The target was a STAS/SEC14 domain-containing protein from Gammaproteobacteria, with the sequence: MNAEDMGQPILVEGWPLVKVCFVGPANEGQVQSWLQQMDDLFLRRTRFGLLTKTDEDSDFSAAGRKAMGLWFKLRREQLSLWCVGVARIAPQADAVERLAGPKMQAAMPCPIYASVDEEQARAWLQDKLTDM

The starting design was a 91-residue minibinder: GAAAAGAGLFLDLFELAEGNEDLADNLVEFFKAYLDSDDPELVQARLDAFEEAVENSDLSDKSKRIFREFIKIYKEIIEEEKKAKKKKKKQ

Computed backbone of the complex, before any changes:
Amino acid sequence: MNAEDMGQPILVEGWPLVKVCFVGPANEGQVQSWLQQMDDLFLRRTRFGLLTKTDEDSDFSAAGRKAMGLWFKLRREQLSLWCVGVARIAPQADAVERLAGPKMQAAMPCPIYASVDEEQARAWLQDKLTDM
Amino acid sequence: GAAAAGAGLFLDLFELAEGNEDLADNLVEFFKAYLDSDDPELVQARLDAFEEAVENSDLSDKSKRIFREFIKIYKEIIEEEKKAKKKKKKQ
Repeated sequence: MNAEDMGQPILVEGWPLVKVCFVGPANEGQVQSWLQQMDDLFLRRTRFGLLTKTDEDSDFSAAGRKAMGLWFKLRREQLSLWCVGVARIAPQADAVERLAGPKMQAAMPCPIYASVDEEQARAWLQDKLTDM
Repeated sequence: GAAAAGAGLFLDLFELAEGNEDLADNLVEFFKAYLDSDDPELVQARLDAFEEAVENSDLSDKSKRIFREFIKIYKEIIEEEKKAKKKKKKQ
């Protein structure tokens, strides 16, 4: 962790396995900045995987949640086309089923996976990337 | 907590709906309509059904407040879509 990452509520790194860590409260501007980074990924026109981790202190402002909701609808087709899956890093084993349950998967435009083990989550995404 | 952790996706609402099959089913139907439909009246009807499920549930007042905040946000989104469609039709 470098000094530029101190205090940032949403951390993004890597490609084509893109890790997004939600680690603190985010205002609308910070959420919009992150959503712009996601939009930039679509411009690469190259398949990628999302590896996500959400800490207990994570929170979006109401305006940030609205921005997220608008973005999801706007980018549903782009997610389906370019995002091979979302692998969620679970904080503990009993959260895995909640984070990737069948009802959640039915609602999402791409496959969802969950594991307490980041390396298993990465392997799942890598398999998705190489299956095509 | 889970209420504050809407950070990555609205998916954390499914965690809050855990154990309430009717509520979770209505949440799925809302999100499917929201993401897949171009008809804001259909999306509004699904959100209204989800809201009714929340209000009729045995959830704590705290949990209901979290869902109400979510519902308020999406009502705003849907209303803006209705306005945009009316404006486009007038052109």

The site centred on two helical stretches of the target, A62 to R76 and E97 to A107, with neighbouring strands and loops. It combined nonpolar residues, including M68, F72, M104 and M108, with the basic R65, K66, K73, R76, R88, R98 and K103. The binder met it mainly through its N-terminal loop and helices 1, 2 and 4.

All structures and outcomes described here were computed, and none was confirmed by experiment. Each mutant carried edits to the binder and was compared with its parent, the best design up to that point.

## Mutant 1

In L9→V + A24→W, the original loop leucine lay against target M68, and the helix 2 alanine against target K103. Computed binding fell sharply. V9 touched target R65 instead, while W24 reached target K103 and M104, and binder F14 lost K103. The bulky indole may have crowded its neighbours, although the edits were not tested separately.

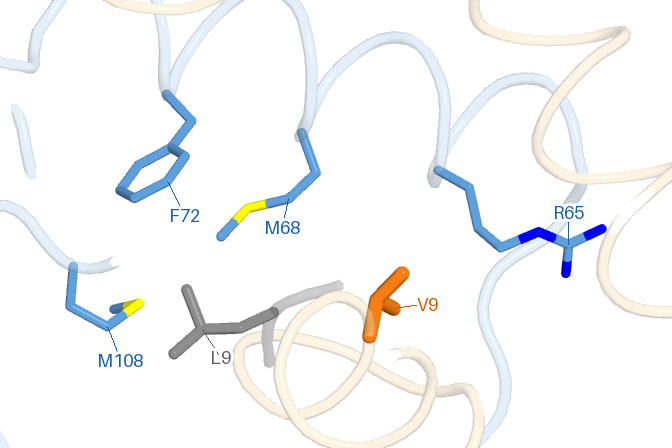
Binder edit L9→V, with the old side chain in gray, the new one in orange and target R65, M68, F72 and M108 in blue. The close-ups each come from a single predicted structure, whose polar contacts are dashed; the description keeps to bonds found in a majority of the models.

## Mutant 2

I73→F + E81→P altered helix 4, where I73 sat among target A62, R65 and K66 and E81 formed a salt bridge with target K73. The mutant ranked far lower than the parent. It could not be placed reliably on the target, leaving no contacts to interpret. Proline may have disrupted the helix, or phenylalanine may have fitted poorly.

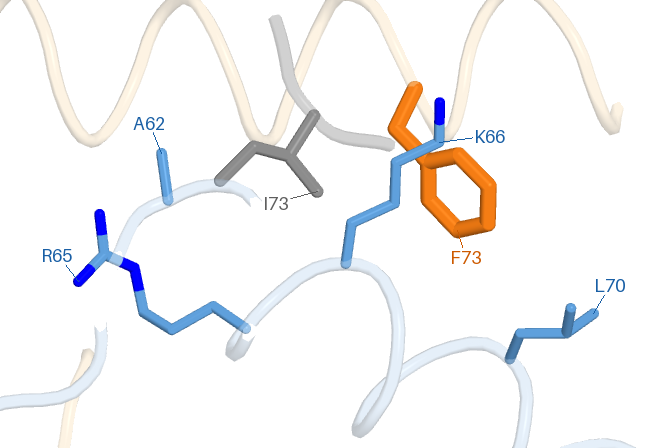
Binder edit I73→F beside target A62, R65, K66 and L70.

## Mutant 3

Before A7→G + I77→Y, the loop alanine touched target F22, and the helix 4 isoleucine covered target K66, G69 and L70. A large drop in computed binding followed. G7 made backbone hydrogen bonds with target S58, Y77 kept only L70, and binder E81 lost its salt bridge. One plausible cause was that a long aromatic side chain followed the target helix less closely than isoleucine.

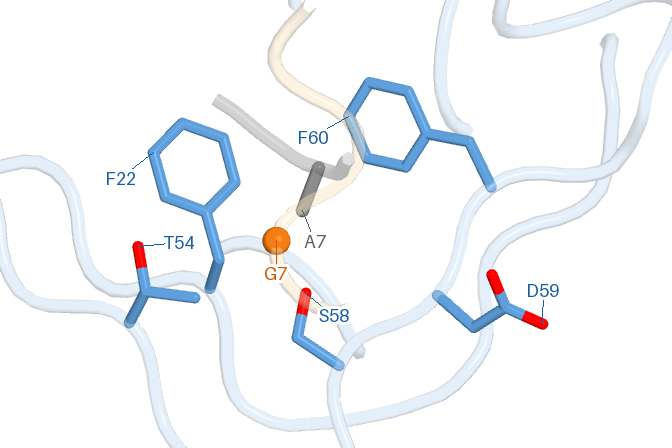
Binder edit A7→G near target F22, S58 and F60.

## Mutant 4

A7→P + L11→F replaced the alanine on target F22 and a helix 1 leucine that contacted target R88, M104 and M108. Computed binding was essentially unchanged, and the parent was retained. P7 made only marginal contacts, whereas F11 kept the leucine's partners and added target V86 and I112. The pocket apparently had room for a ring, but the pair brought no net benefit.

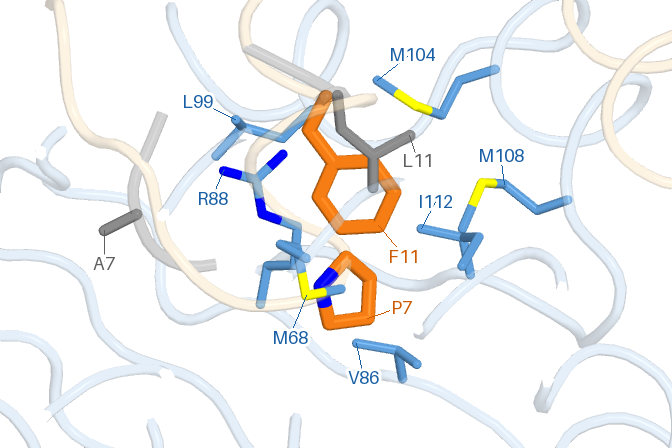
Binder edits L11→F + A7→P among target M68, V86, R88, M104, M108 and I112.

## Mutant 5

F31→W + E81→M changed a helix 2 phenylalanine that only grazed target A107 and the glutamate paired with target K73. Computed binding went up, and this mutant became the parent. W31 rested on target F72 and A107, while binder F10 lost target F72 and M108, and M81 scarcely reached K73. The larger indole probably helped by spanning nonpolar surface between the target helices, though its contribution was not isolated.

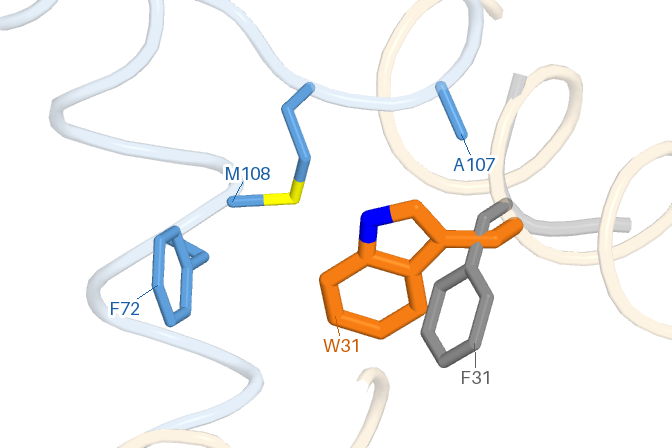
Binder edit F31→W with target F72, A107 and M108.

## Mutant 6

Y34→V + Y74→F replaced two tyrosines lying against target G69. Y34, in helix 2, also contacted target K73 and hydrogen-bonded to the backbone of G69 and L70. This design ranked far below its parent. V34 retained only a backbone hydrogen bond to K73, and F74, in helix 4, had no stable contact. Glycine leaves a flat patch on a helix, which valine was probably too short to cover, although the second edit may also have contributed.

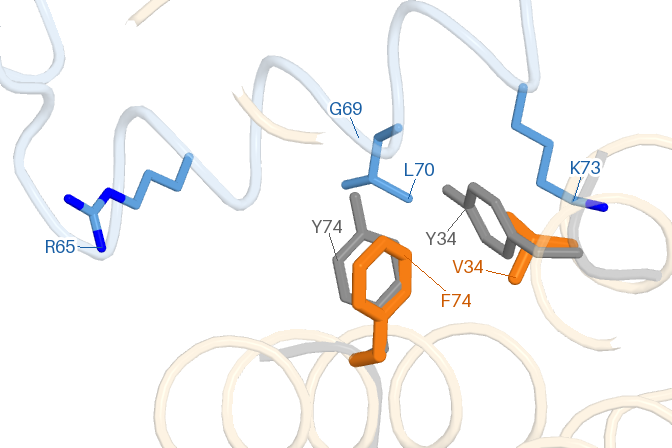
Binder edits Y34→V + Y74→F facing target R65, G69, L70 and K73.

## Mutant 7

E21→D + L35→F affected helix 2, where E21 formed a salt bridge with target K103 and L35 lay on target F72 and K73. Computed binding went down. The shorter aspartate hardly reached K103, and F35 kept F72 but exchanged K73 for target R76. Either the lost charge pair or the altered packing could have been responsible.

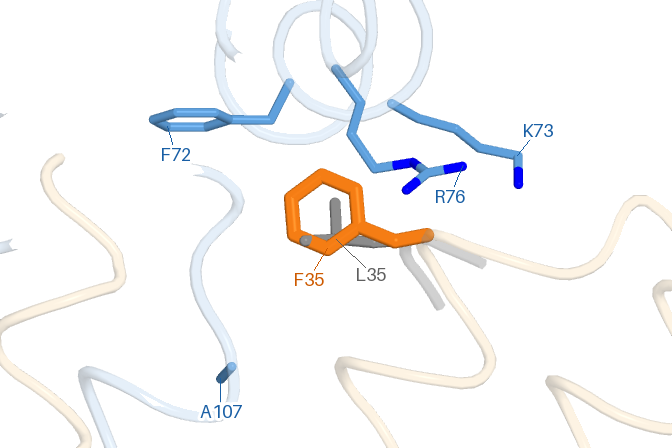
Binder edit L35→F beside target F72, K73 and R76.

## Mutant 8

E21→W + I77→E replaced the same glutamate on target K103, together with the isoleucine on target K66 and L70. The result ranked much lower. W21 lay against target P102 and K103 without a salt bridge, and E77 only brushed K66 and L70. Losing both a charge pair and nonpolar packing probably outweighed any attraction between the new glutamate and K66.

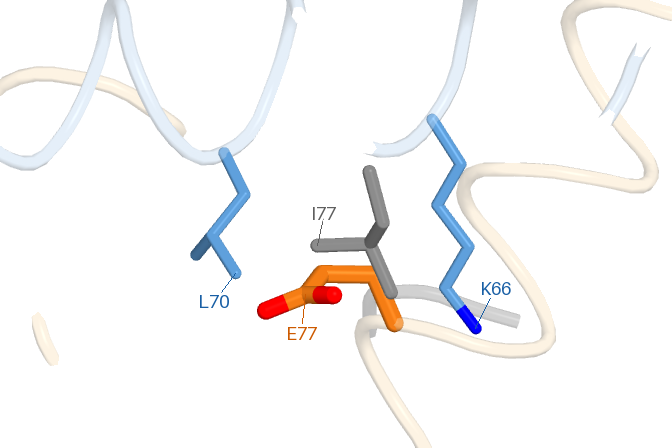
Binder edit I77→E opposite target K66 and L70.

## Mutant 9

Y34→V + L35→I changed adjacent residues that together engaged target G69, L70, F72 and K73. Computed binding dropped steeply, and no dependable arrangement of the complex emerged. Contacts therefore offered no explanation, but removing the ring and placing two β-branched residues side by side in a helix were both plausible liabilities.

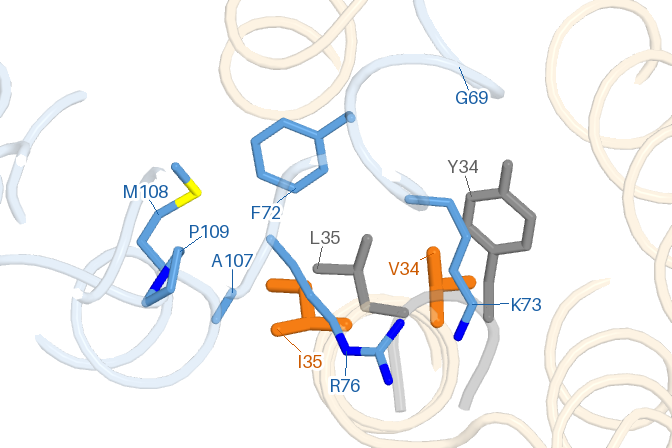
Binder edits Y34→V + L35→I with target G69, F72, K73 and R76.

## Mutant 10

A24→G + F70→E involved positions in helices 2 and 4 that had no consistent target contact in the parent. The mutant ranked higher, and both edits were carried forward. E70 lay against target R65 and formed a salt bridge with it, while G24 only skimmed target K103. Binder L11 also gained target F72, and binder E15 paired with target R88. Engaging R65 was the likeliest benefit, although the glycine's share remained unknown.

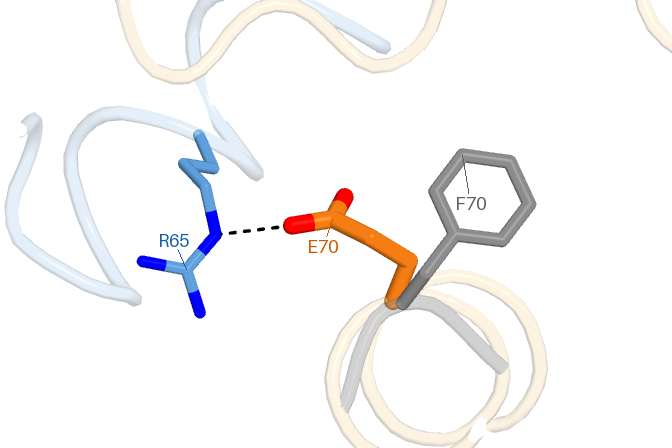
Binder edit F70→E next to target R65.

## Mutant 11

In A7→P + Y34→F, the alanine had touched target F22, and the tyrosine had covered target G69 and K73 while hydrogen-bonding to the backbone of G69 and L70. The ranking stayed about level, so the parent stood. P7 contacted target S58, and F34 kept the packing and its backbone bond to K73 without the hydroxyl's bonds. The ring thus seemed more important than the hydroxyl.

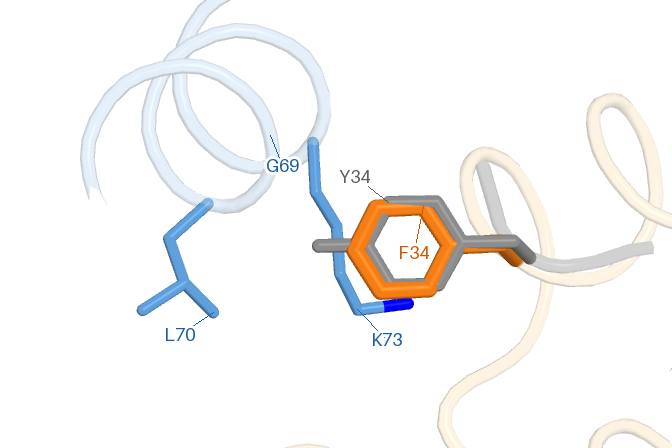
Binder edit Y34→F against target G69, L70 and K73.

## Mutant 12

L9→G + Y34→F combined the same tyrosine edit with removal of the loop side chain on target F60 and M68. Computed binding held roughly steady, and neither edit was kept. F34 again covered target G69 and K73, while G9 merely grazed target R65. The leucine's contacts apparently contributed little.

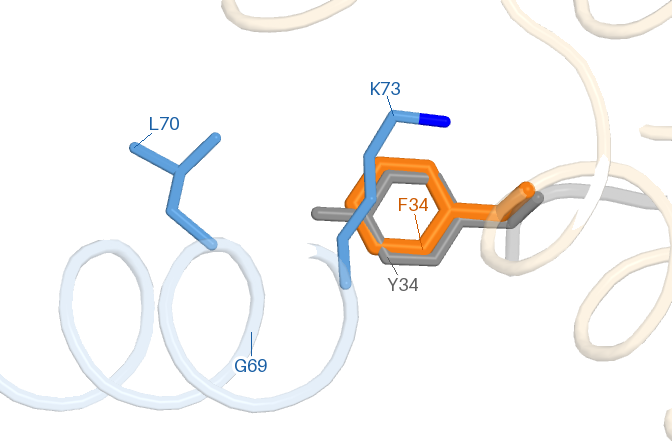
Target G69, L70 and K73 around binder edit Y34→F.

## Mutant 13

G8→E + I73→Y replaced a loop glycine in faint contact with target R65 and the isoleucine among target A62, R65 and K66. The mutant ranked far lower. E8 gained a hydrogen bond to target T52 and a salt bridge with target R88, but Y73 lost K66, and contacts around the binder's N-terminal loop rearranged. A poorly fitting ring or reduced loop flexibility may have outweighed the new polar contacts.

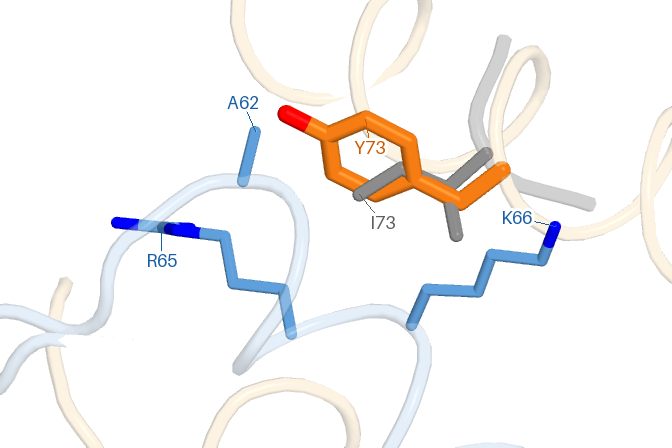
Binder edit I73→Y among target A62, R65 and K66.

## Mutant 14

Y74→W + I77→V altered helix 4 residues resting, respectively, on target G69 and on target K66 and L70. Computed binding decreased. Both replacements kept those partners, so the local contacts did not explain the result. Elsewhere, binder L11 lost target F72 and binder Y34 lost its bond to L70, perhaps reflecting a subtly different fit.

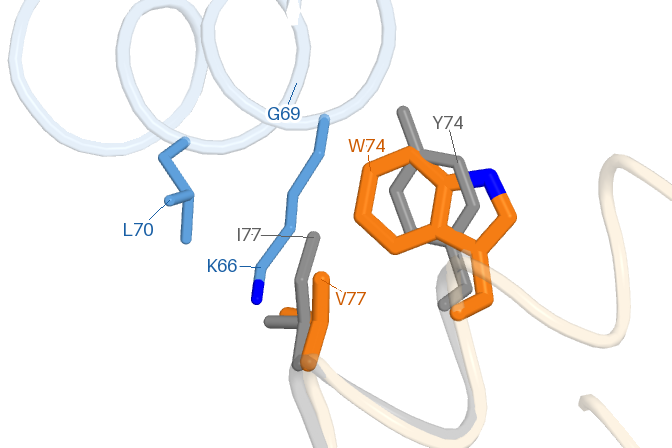
Binder edits Y74→W + I77→V along target K66, G69 and L70.

## Mutant 15

Before W31→M + I73→W, the tryptophan spanned target F72 and A107 and hydrogen-bonded to the A107 backbone, while the isoleucine contacted target A62, R65 and K66. Computed binding went down by a wide margin. The binder shifted on the target, with M31 scarcely reaching A107 and W73 losing R65. Too little bulk at position 31 and too much at 73 could each have contributed.

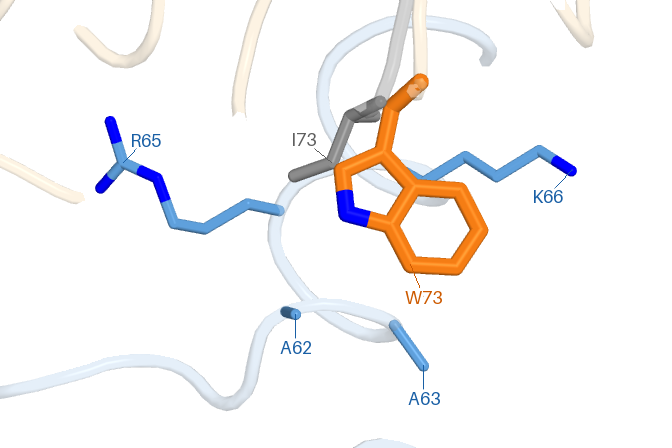
Binder edit I73→W near target A62, A63, R65 and K66.

## Mutant 16

L9→Y + I73→Q replaced the leucine on target F60 and M68 and the isoleucine on target A62, R65 and K66. This mutant ranked below the parent. Y9 moved to R65, and Q73 made only glancing contact with A62 and K66. Because glycine had been tolerated at position 9, lost nonpolar packing at position 73 was the likelier cause.

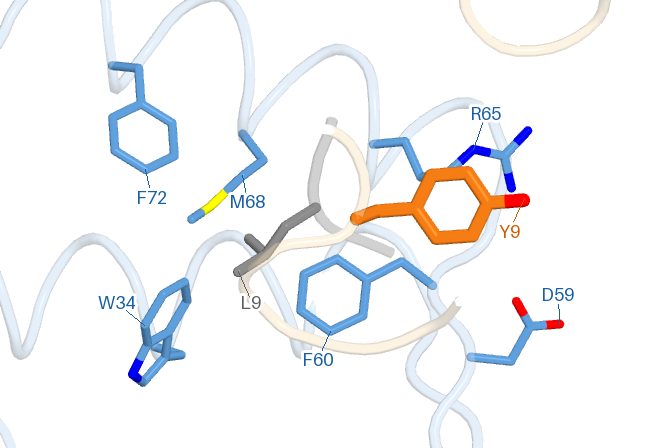
Binder edit L9→Y with target F60, R65, M68 and F72.

## The final design and the target's preferences

Mutant 10 was the best design overall, ranking higher than the start and differing from it by A24→G + F31→W + F70→E + E81→M. Its sequence was: GAAAAGAGLFLDLFELAEGNEDLGDNLVEFWKAYLDSDDPELVQARLDAFEEAVENSDLSDKSKRIFREEIKIYKEIIEEMKKAKKKKKKQ

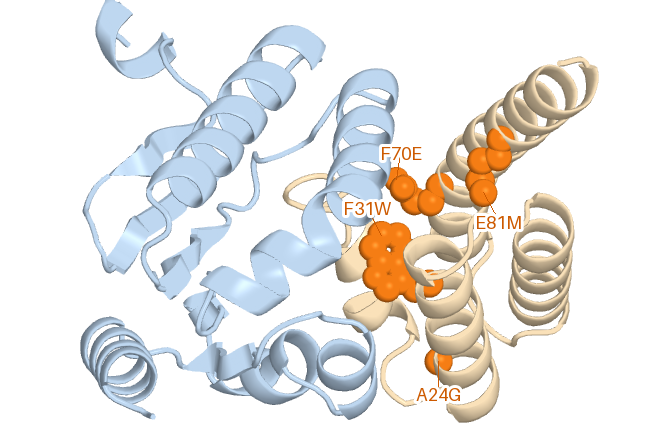
The final complex, with the target in pale blue, the binder in pale orange and side chains that differ from the start as orange spheres.

The predictions favored a closely fitted nonpolar centre with an acidic rim. At the centre, they preferred tryptophan at binder position 31, across target F72 and A107, and an aromatic ring at 34, either tyrosine or phenylalanine, over target G69 and K73. Binder L11 and F14 covered the surface around target M104. Isoleucine was favored at binder positions 73 and 77, where every mutant with an aromatic, polar or smaller replacement ranked lower, although each also carried another edit. With the same caveat, binder L35 and Y74 were best left unchanged.

At the rim, the favored design paired binder E70 with target R65, E21 and D25 with target K103, D12 and E15 with target R88, and E76 and E80 with target K66. Binder loop positions 7 and 9 tolerated some edits, and the salt bridge from position 81 appeared dispensable. The predictions argued against removing the ring at 34, placing bulky aromatics at 73 or 77, and giving up the reach and charge of glutamate at 21.